Biochemist: Which surface does this minibinder cover on its target, a Roadblock/LAMTOR2 domain-containing protein from Agaricomycetes?

Target: MSPELEQTLTLLASHRSVLGYILLSRGQPVSIIRHSGVVFDGEQGRKYAHAIARIVESVRVGLEEDDVRFMRIRTRRHEIMISPDERYLLAVLHDPTAT

Starting binder: SRRRRKKRAQARRVLSLIRRIIDRGDPESEYFSILVLIAVFLLPSALAGGDYELVIEEGKKLKRLLREAKEKGFPVKVEDFVQLLIEEAELRAQ

Folding the sequences together gives this model.
């Protein structure tokens, strides 16, 4: 991964509202290319990676193989923004109440 | 003040990196694809935060970059989504 891309991801993670990000390769199995934030460390990160990949695939199947361009999922605690393509998936977890 | 200046600077940096990859004519699309994903994340995030000027200005630049990239054979799938974001921001800014 280039130093310029690494710096860009670091800057993304530095925003006050961002709790972390996870960048995935969408192979079988899905793999974590890079992550930031304690929420995505270790086994929890692996569980998130699999869950997010499954969510994106389930939407694609449910919409008769339409391509998802962007997803925003609000939960009780957080908001997850997902930007998928064919090979990669970027997900960012943030606190929607942060100003 | 808000963190709008930081987000705008980040968007400009991402687009600058995309521009450089396109100008080299380098088909090593892994960095192109990831940078586009970051840009696509930044625009809907700005729209949700009410920074419509960012979405309009940087979205139009990104759309031009994506069209040029497509002409050069880069993998481009989000041009219409970026256009949708621009149009929504223009409507909300009225």
């Amino acid at each position: 991964m280039s130093p310029e891309l690494e710096q860009t991801l670091t800057l993304l993670a530095s925003h006050r509202s961002v709790l972390g990000y996870i960048l995935l390769s969408r192979g079988q199995p899905v793999s974590i290319i890079r992550h930031s934030g304690v929420v995505f460390d270790g086994e929890q990160g692996r569980k998130y990676a699999h869950a997010i990949a499954r969510i994106v695939e389930s939407v694609r199947v449910g919409l008769e193989e339409d391509d998802v361009r962007f997803m925003r999922i609000r939960t009780r605690r957080h908001e997850i923004m997902i930007s998928p393509d064919e090979r990669y998936l970027l997900a960012v977890l943030h606190d929607p109440t942060a100003t | 003040s808000r963190r709008r200046r930081k987000k705008r600077a980040q968007a400009r940096r991402v687009l600058s990196l995309i521009r450089r990859i396109i100008d080299r004519g380098d088909p090593e699309s892994e960095y192109f694809s990831i940078l586009v994903l970051i840009a696509v994340f930044l625009l809907p995030s700005a729209l949700a935060g009410g920074d419509y000027e960012l979405v309009i200005e940087e979205g139009k630049k990104l759309k031009r970059l994506l069209r040029e990239a497509k002409e050069k054979g880069f993998p481009v799938k989000v041009e219409d989504f970026v256009q949708l974001l621009i149009e929504e921001a223009e409507l909300r800014a009225q």

Structural biologist: It covers the target's N-terminal helix and a largely hydrophobic patch on the neighbouring strands, bordered by charged loops. All structures and binding outcomes here are predictions, with no experimental measurements behind them.

Biochemist: Binder Ile34, in helix 2, sits against target Leu5, Leu23 and Tyr88. Does I34W leave binding intact?

Structural biologist: No, it is predicted to impair binding severely. No reliable pose emerges; the indole is probably too large for this niche.

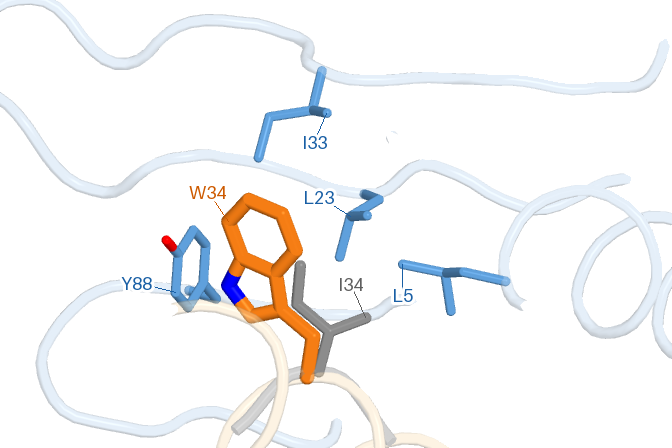
I34W overlaid on the earlier pose near target Leu5, Leu23 and Tyr88, with the old side chain gray, the new one orange and target residues blue. Throughout, dashed lines are the polar contacts of just the one model drawn; only those that persist from model to model count as bonds in the text.

Biochemist: Binder Gln10 hydrogen-bonds to the target's Thr8 backbone and touches Leu11 and Leu12. Binder Lys77, in a loop, forms a salt bridge with target Glu86. How does Q10W+K77W rank against the start?

Structural biologist: The start is predicted to bind more strongly. The variant's placement is uncertain, and losing either polar interaction could be responsible.

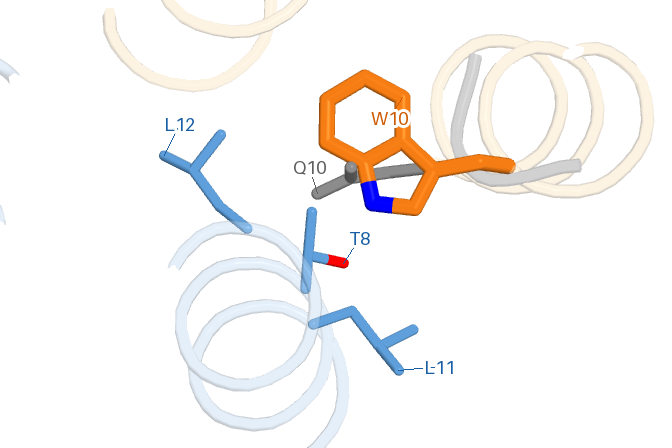
Q10W overlaid on the earlier pose, with target Thr8, Leu11 and Leu12.

Biochemist: Binder Tyr31 touches target Met1, Ser2 and Leu5, hydrogen-bonding to the Ser2 backbone. Is Y31F a weaker or stronger partner?

Structural biologist: Apparently neither, by prediction. Phenylalanine keeps only the Leu5 contact, suggesting the hydroxyl adds little. Tyrosine stays.

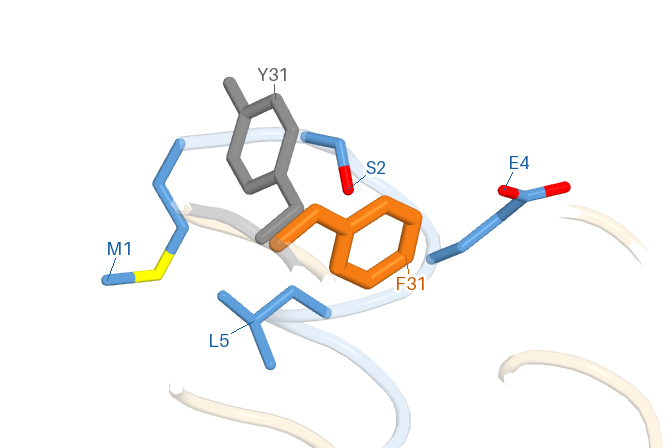
Y31F with target Met1, Ser2 and Leu5.

Biochemist: In helix 1, binder Arg3 rests on target His15, near the like-charged Arg16. Does R3Y preserve binding?

Structural biologist: Yes, predicted binding is essentially untouched, and the edit is not kept. Tyrosine only grazes target His15 and Ser17, so lost packing may offset any relief from repulsion.

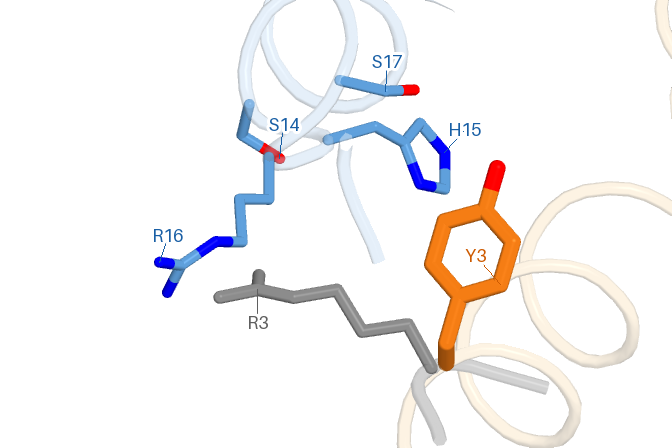
R3Y with target His15, Arg16 and Ser17.

Biochemist: Binder Pro44 meets target Phe70. Which binds more strongly, the start or P44F+K77A, which also replaces the lysine paired with target Glu86?

Structural biologist: The start, in the predictions. The variant has no dependable pose; crowding or the missing salt bridge might explain it.

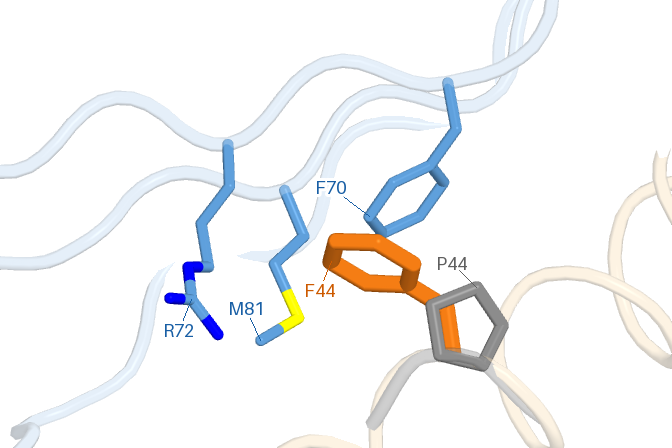
P44F overlaid on the earlier pose, with target Phe70, Arg72 and Met81.

Biochemist: Is I34V, shortening the side chain against target Leu5, Leu23 and Tyr88, weaker or stronger?

Structural biologist: Weaker, as modelled. Valine keeps those neighbours, but hydrogen bonds from binder Tyr31 to target Ser2 and binder Leu37 to target Ser83 disappear. Isoleucine's extra carbon may help seat the whole helix.

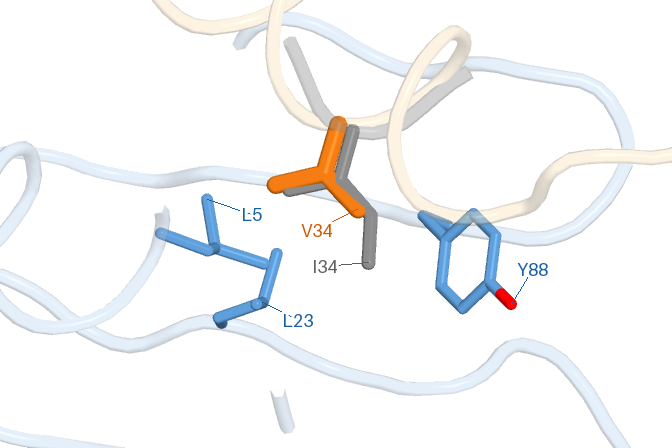
I34V with target Leu5, Leu23 and Tyr88.

Biochemist: Binder Ser29, in a loop, brushes target Arg87, while binder Leu35 contacts target Leu5. Does S29E+L35R leave binding intact?

Structural biologist: No, computed binding suffers, with no trustworthy pose. Arginine plausibly suits that hydrophobic neighbour poorly, though the edits are not separated.

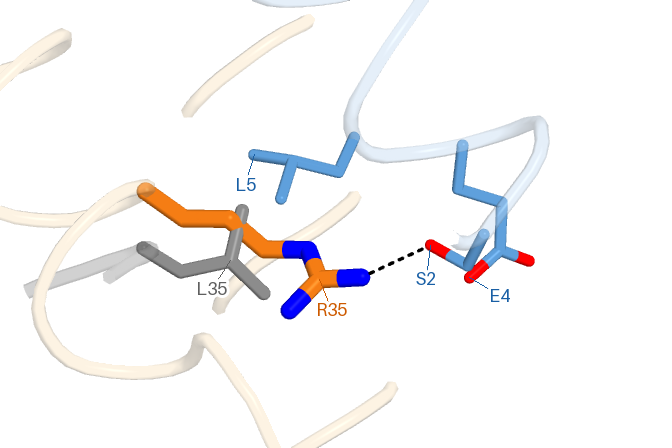
L35R with target Ser2, Glu4 and Leu5.

Biochemist: Binder Leu37 lies against target Ser83, Pro84, Asp85, Tyr88 and Leu89, and binder Ile38 against target Thr8 and Leu9. Where does L37F+I38M rank?

Structural biologist: Far below the start in predicted binding. Its contacts are uncertain, but reshaping two adjacent side chains may spoil a close fit.

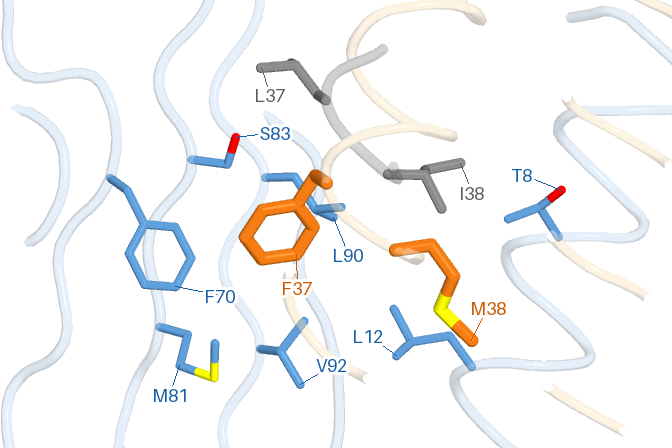
L37F+I38M with target Thr8, Leu12, Ser83 and Leu90.

Biochemist: L37S+K77N replaces that same leucine and the lysine facing target Glu86. A weaker or stronger partner?

Structural biologist: Weaker, the prediction suggests, without settling on a pose. Serine offers less hydrophobic surface and asparagine has no charge; either could matter.

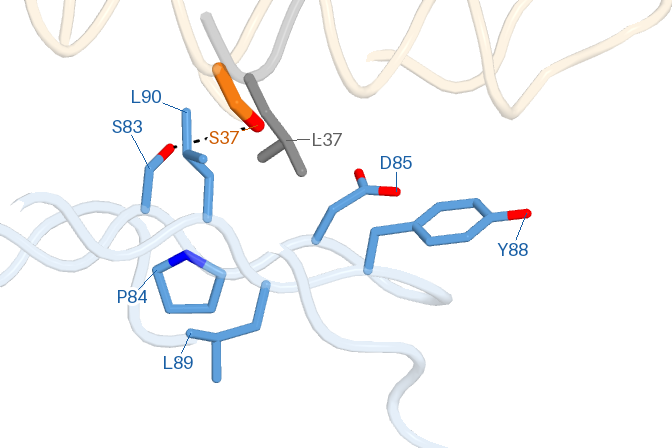
L37S with target Ser83, Pro84 and Tyr88.

Biochemist: Does L37I alone, beside target Ser83 and Tyr88, preserve binding?

Structural biologist: No, predicted binding falls sharply, and no convincing pose remains. Isoleucine matches leucine in size but branches nearer the backbone, so shape probably matters here.

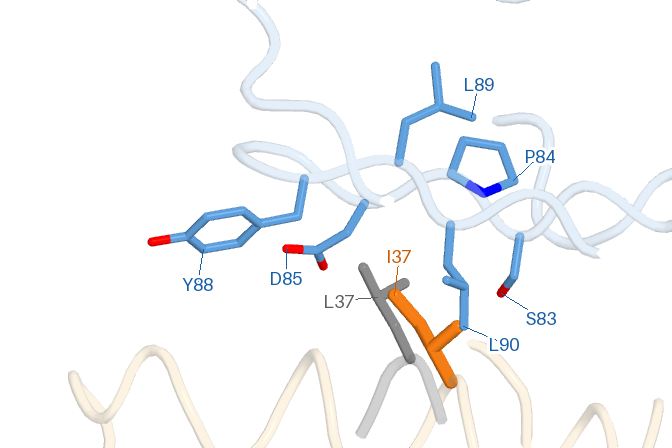
L37I with target Ser83, Tyr88 and Leu89.

Biochemist: Binder Ser33 touches target Tyr88, and binder Phe81, in helix 4, leans on target Arg69 and Phe70. How does S33A+F81K compare with the start?

Structural biologist: The start is expected to bind far more strongly. The geometry is unresolved. Lysine could lose aromatic packing and repel Arg69, but the alanine may contribute too.

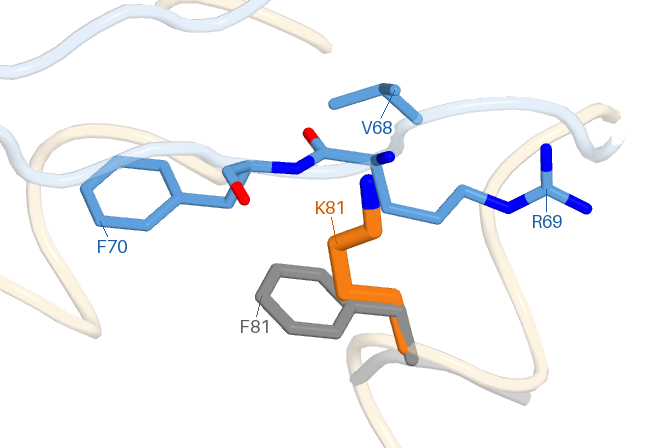
F81K overlaid on the earlier pose, with target Arg69 and Phe70.

Biochemist: Binder Lys6 hydrogen-bonds to target Ser14, and binder Glu30 contacts target Tyr88. Is K6Y+E30W weaker or stronger?

Structural biologist: It is predicted to be weaker. Without a reliable pose, I can only suggest that one or both rings fit less easily than flexible polar chains.

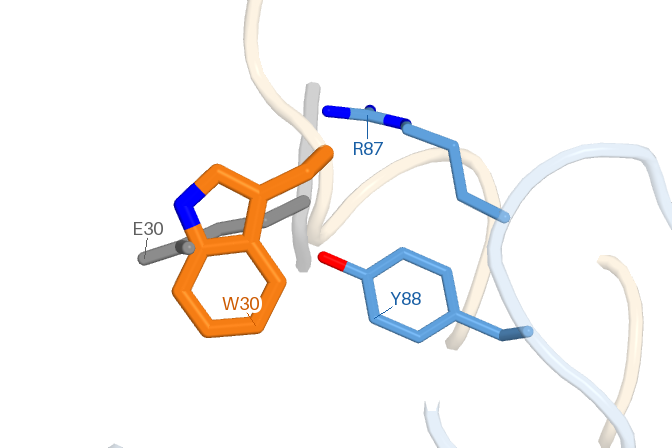
E30W overlaid on the earlier pose, with target Arg87 and Tyr88.

Biochemist: Does P44V alone, at the contact with target Phe70, leave binding intact?

Structural biologist: No, it impairs modelled binding and leaves the placement uncertain. Proline's compact ring, or its influence on helix 2's shape, may suit this spot.

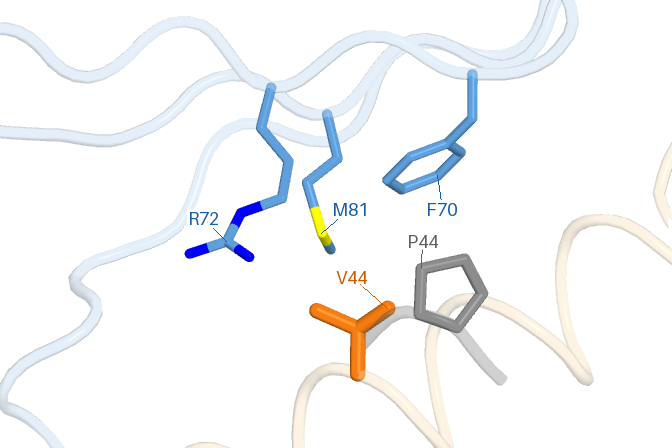
P44V with target Phe70, Arg72 and Met81.

Biochemist: Binder Phe41, in helix 2, nestles among target Leu12, Met81 and Val92. Which binds more strongly, F41Y or the start?

Structural biologist: The variant, by a large predicted margin, making it the best design so far. Tyrosine keeps those contacts, adds target Leu90 and His94, and hydrogen-bonds to His94. Its hydroxyl seems to find a polar partner while the ring retains its hydrophobic fit.

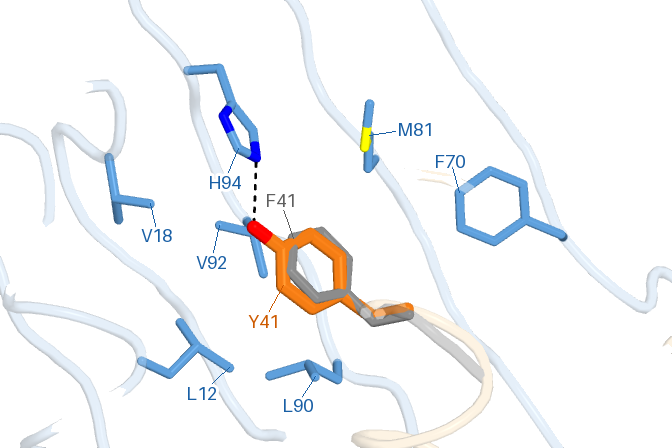
F41Y with target Leu12, Met81, Val92 and His94.

Biochemist: In that design, binder Val78 in helix 4 just reaches target Arg69. Does adding V78Q make a weaker or stronger partner?

Structural biologist: Stronger, by prediction, so it carries forward. Glutamine only skims target Arg69 and Asp85, while binder Gln10 loses a hydrogen bond to target His15 and binder Ile38 loses contact with target Leu90. The contacts don't explain the gain.

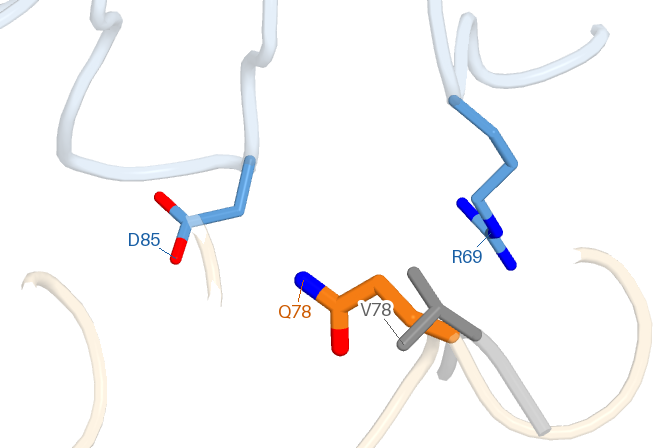
V78Q with target Arg69 and Asp85.

Biochemist: Binder Arg3 now hydrogen-bonds to the target's Thr99 backbone, and binder Tyr31 still meets target Met1, Ser2 and Leu5. Does R3E+Y31E preserve binding?

Structural biologist: Yes, and predicted binding improves, so both edits stay. Binder Glu3 hydrogen-bonds to the target's Arg16 backbone. Binder Glu31 bonds to target Ser2 through both serine's backbone and its side chain, and still touches Leu5. Binder Gln10 also regains its bond to target His15. Negative charge may suit Arg16 and the target's amino terminus, but neither edit can be credited alone.

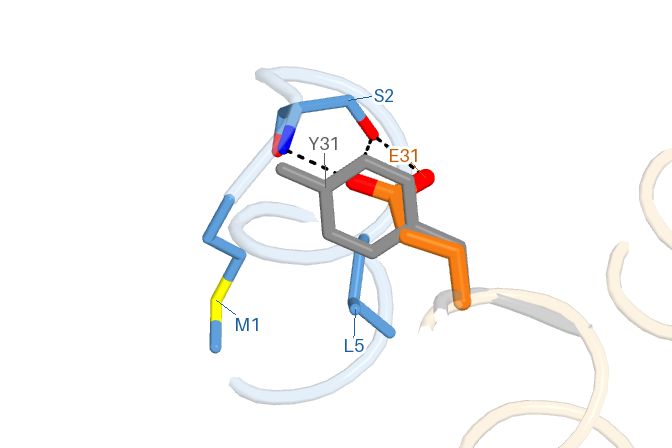
Y31E with target Met1, Ser2 and Leu5.

Biochemist: Binder Leu37 still lies by target Ser83 and Tyr88. How does L37W rank against the best design so far?

Structural biologist: The leucine version is predicted to bind far more strongly. Tryptophan hydrogen-bonds to the backbones of target Ser83 and Leu90 and reaches Ala91 and Val92. However, binder Tyr41 loses its bond to target His94, and binder Ile34 leaves target Tyr88. The large ring probably displaces its neighbours.

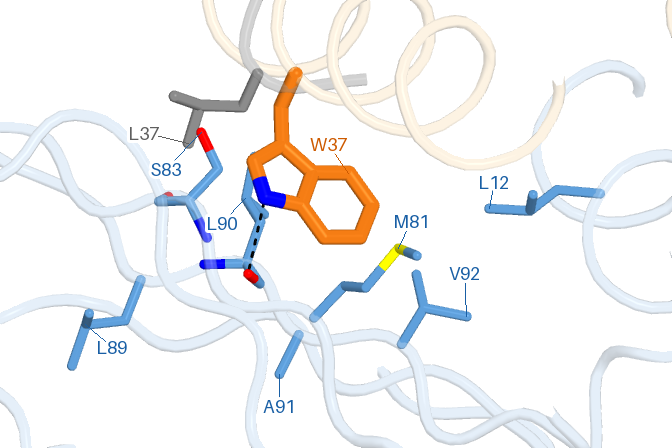
L37W with target Ser83, Leu90, Ala91 and Val92.

Biochemist: Binder Arg13 hydrogen-bonds to target Gln7 and touches Leu11, while binder Phe81 covers target Arg69 and Phe70. Is R13S+F81Q weaker or stronger than the best design so far?

Structural biologist: Weaker, as computed. Serine makes no consistent contact, glutamine keeps only Arg69, and binder Asp80 loses its salt bridge to that arginine. Losses at either site could account for it.

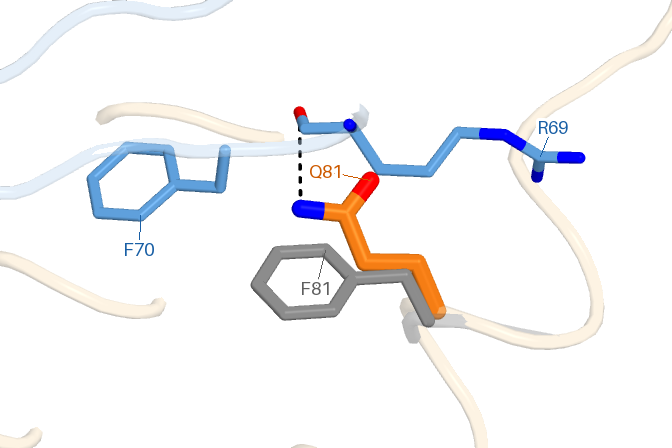
F81Q with target Arg69 and Phe70.

Biochemist: Which design ranks highest overall?

Structural biologist: F41Y+V78Q+R3E+Y31E, with a confidently modelled interface and far better predicted binding than the start.

Its sequence: SRERRKKRAQARRVLSLIRRIIDRGDPESEEFSILVLIAVYLLPSALAGGDYELVIEEGKKLKRLLREAKEKGFPVKQEDFVQLLIEEAELRAQ

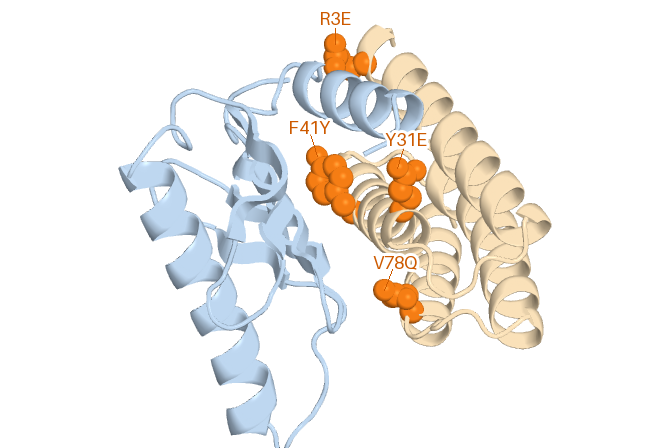
The final complex, with the target pale blue, the binder pale orange and side chains that differ from the start as orange spheres.

Biochemist: So what does this target want from a binder?

Structural biologist: The predictions favor a closely fitted helix 2: isoleucine at 34, leucine at 37, proline at 44, and tyrosine at 41 to combine packing with a hydrogen bond to target His94. Around that core, they favor glutamine at binder position 78 and the glutamates at 3 and 31 together.

Less directly, combined edits support keeping binder Leu35, Ile38 and Phe81 hydrophobic, and preserving the polar contacts of binder Gln10, Arg13 and Lys77. Above all, the predictions argue against extra bulk at 34 or 37, and even conservative changes there cost modelled binding.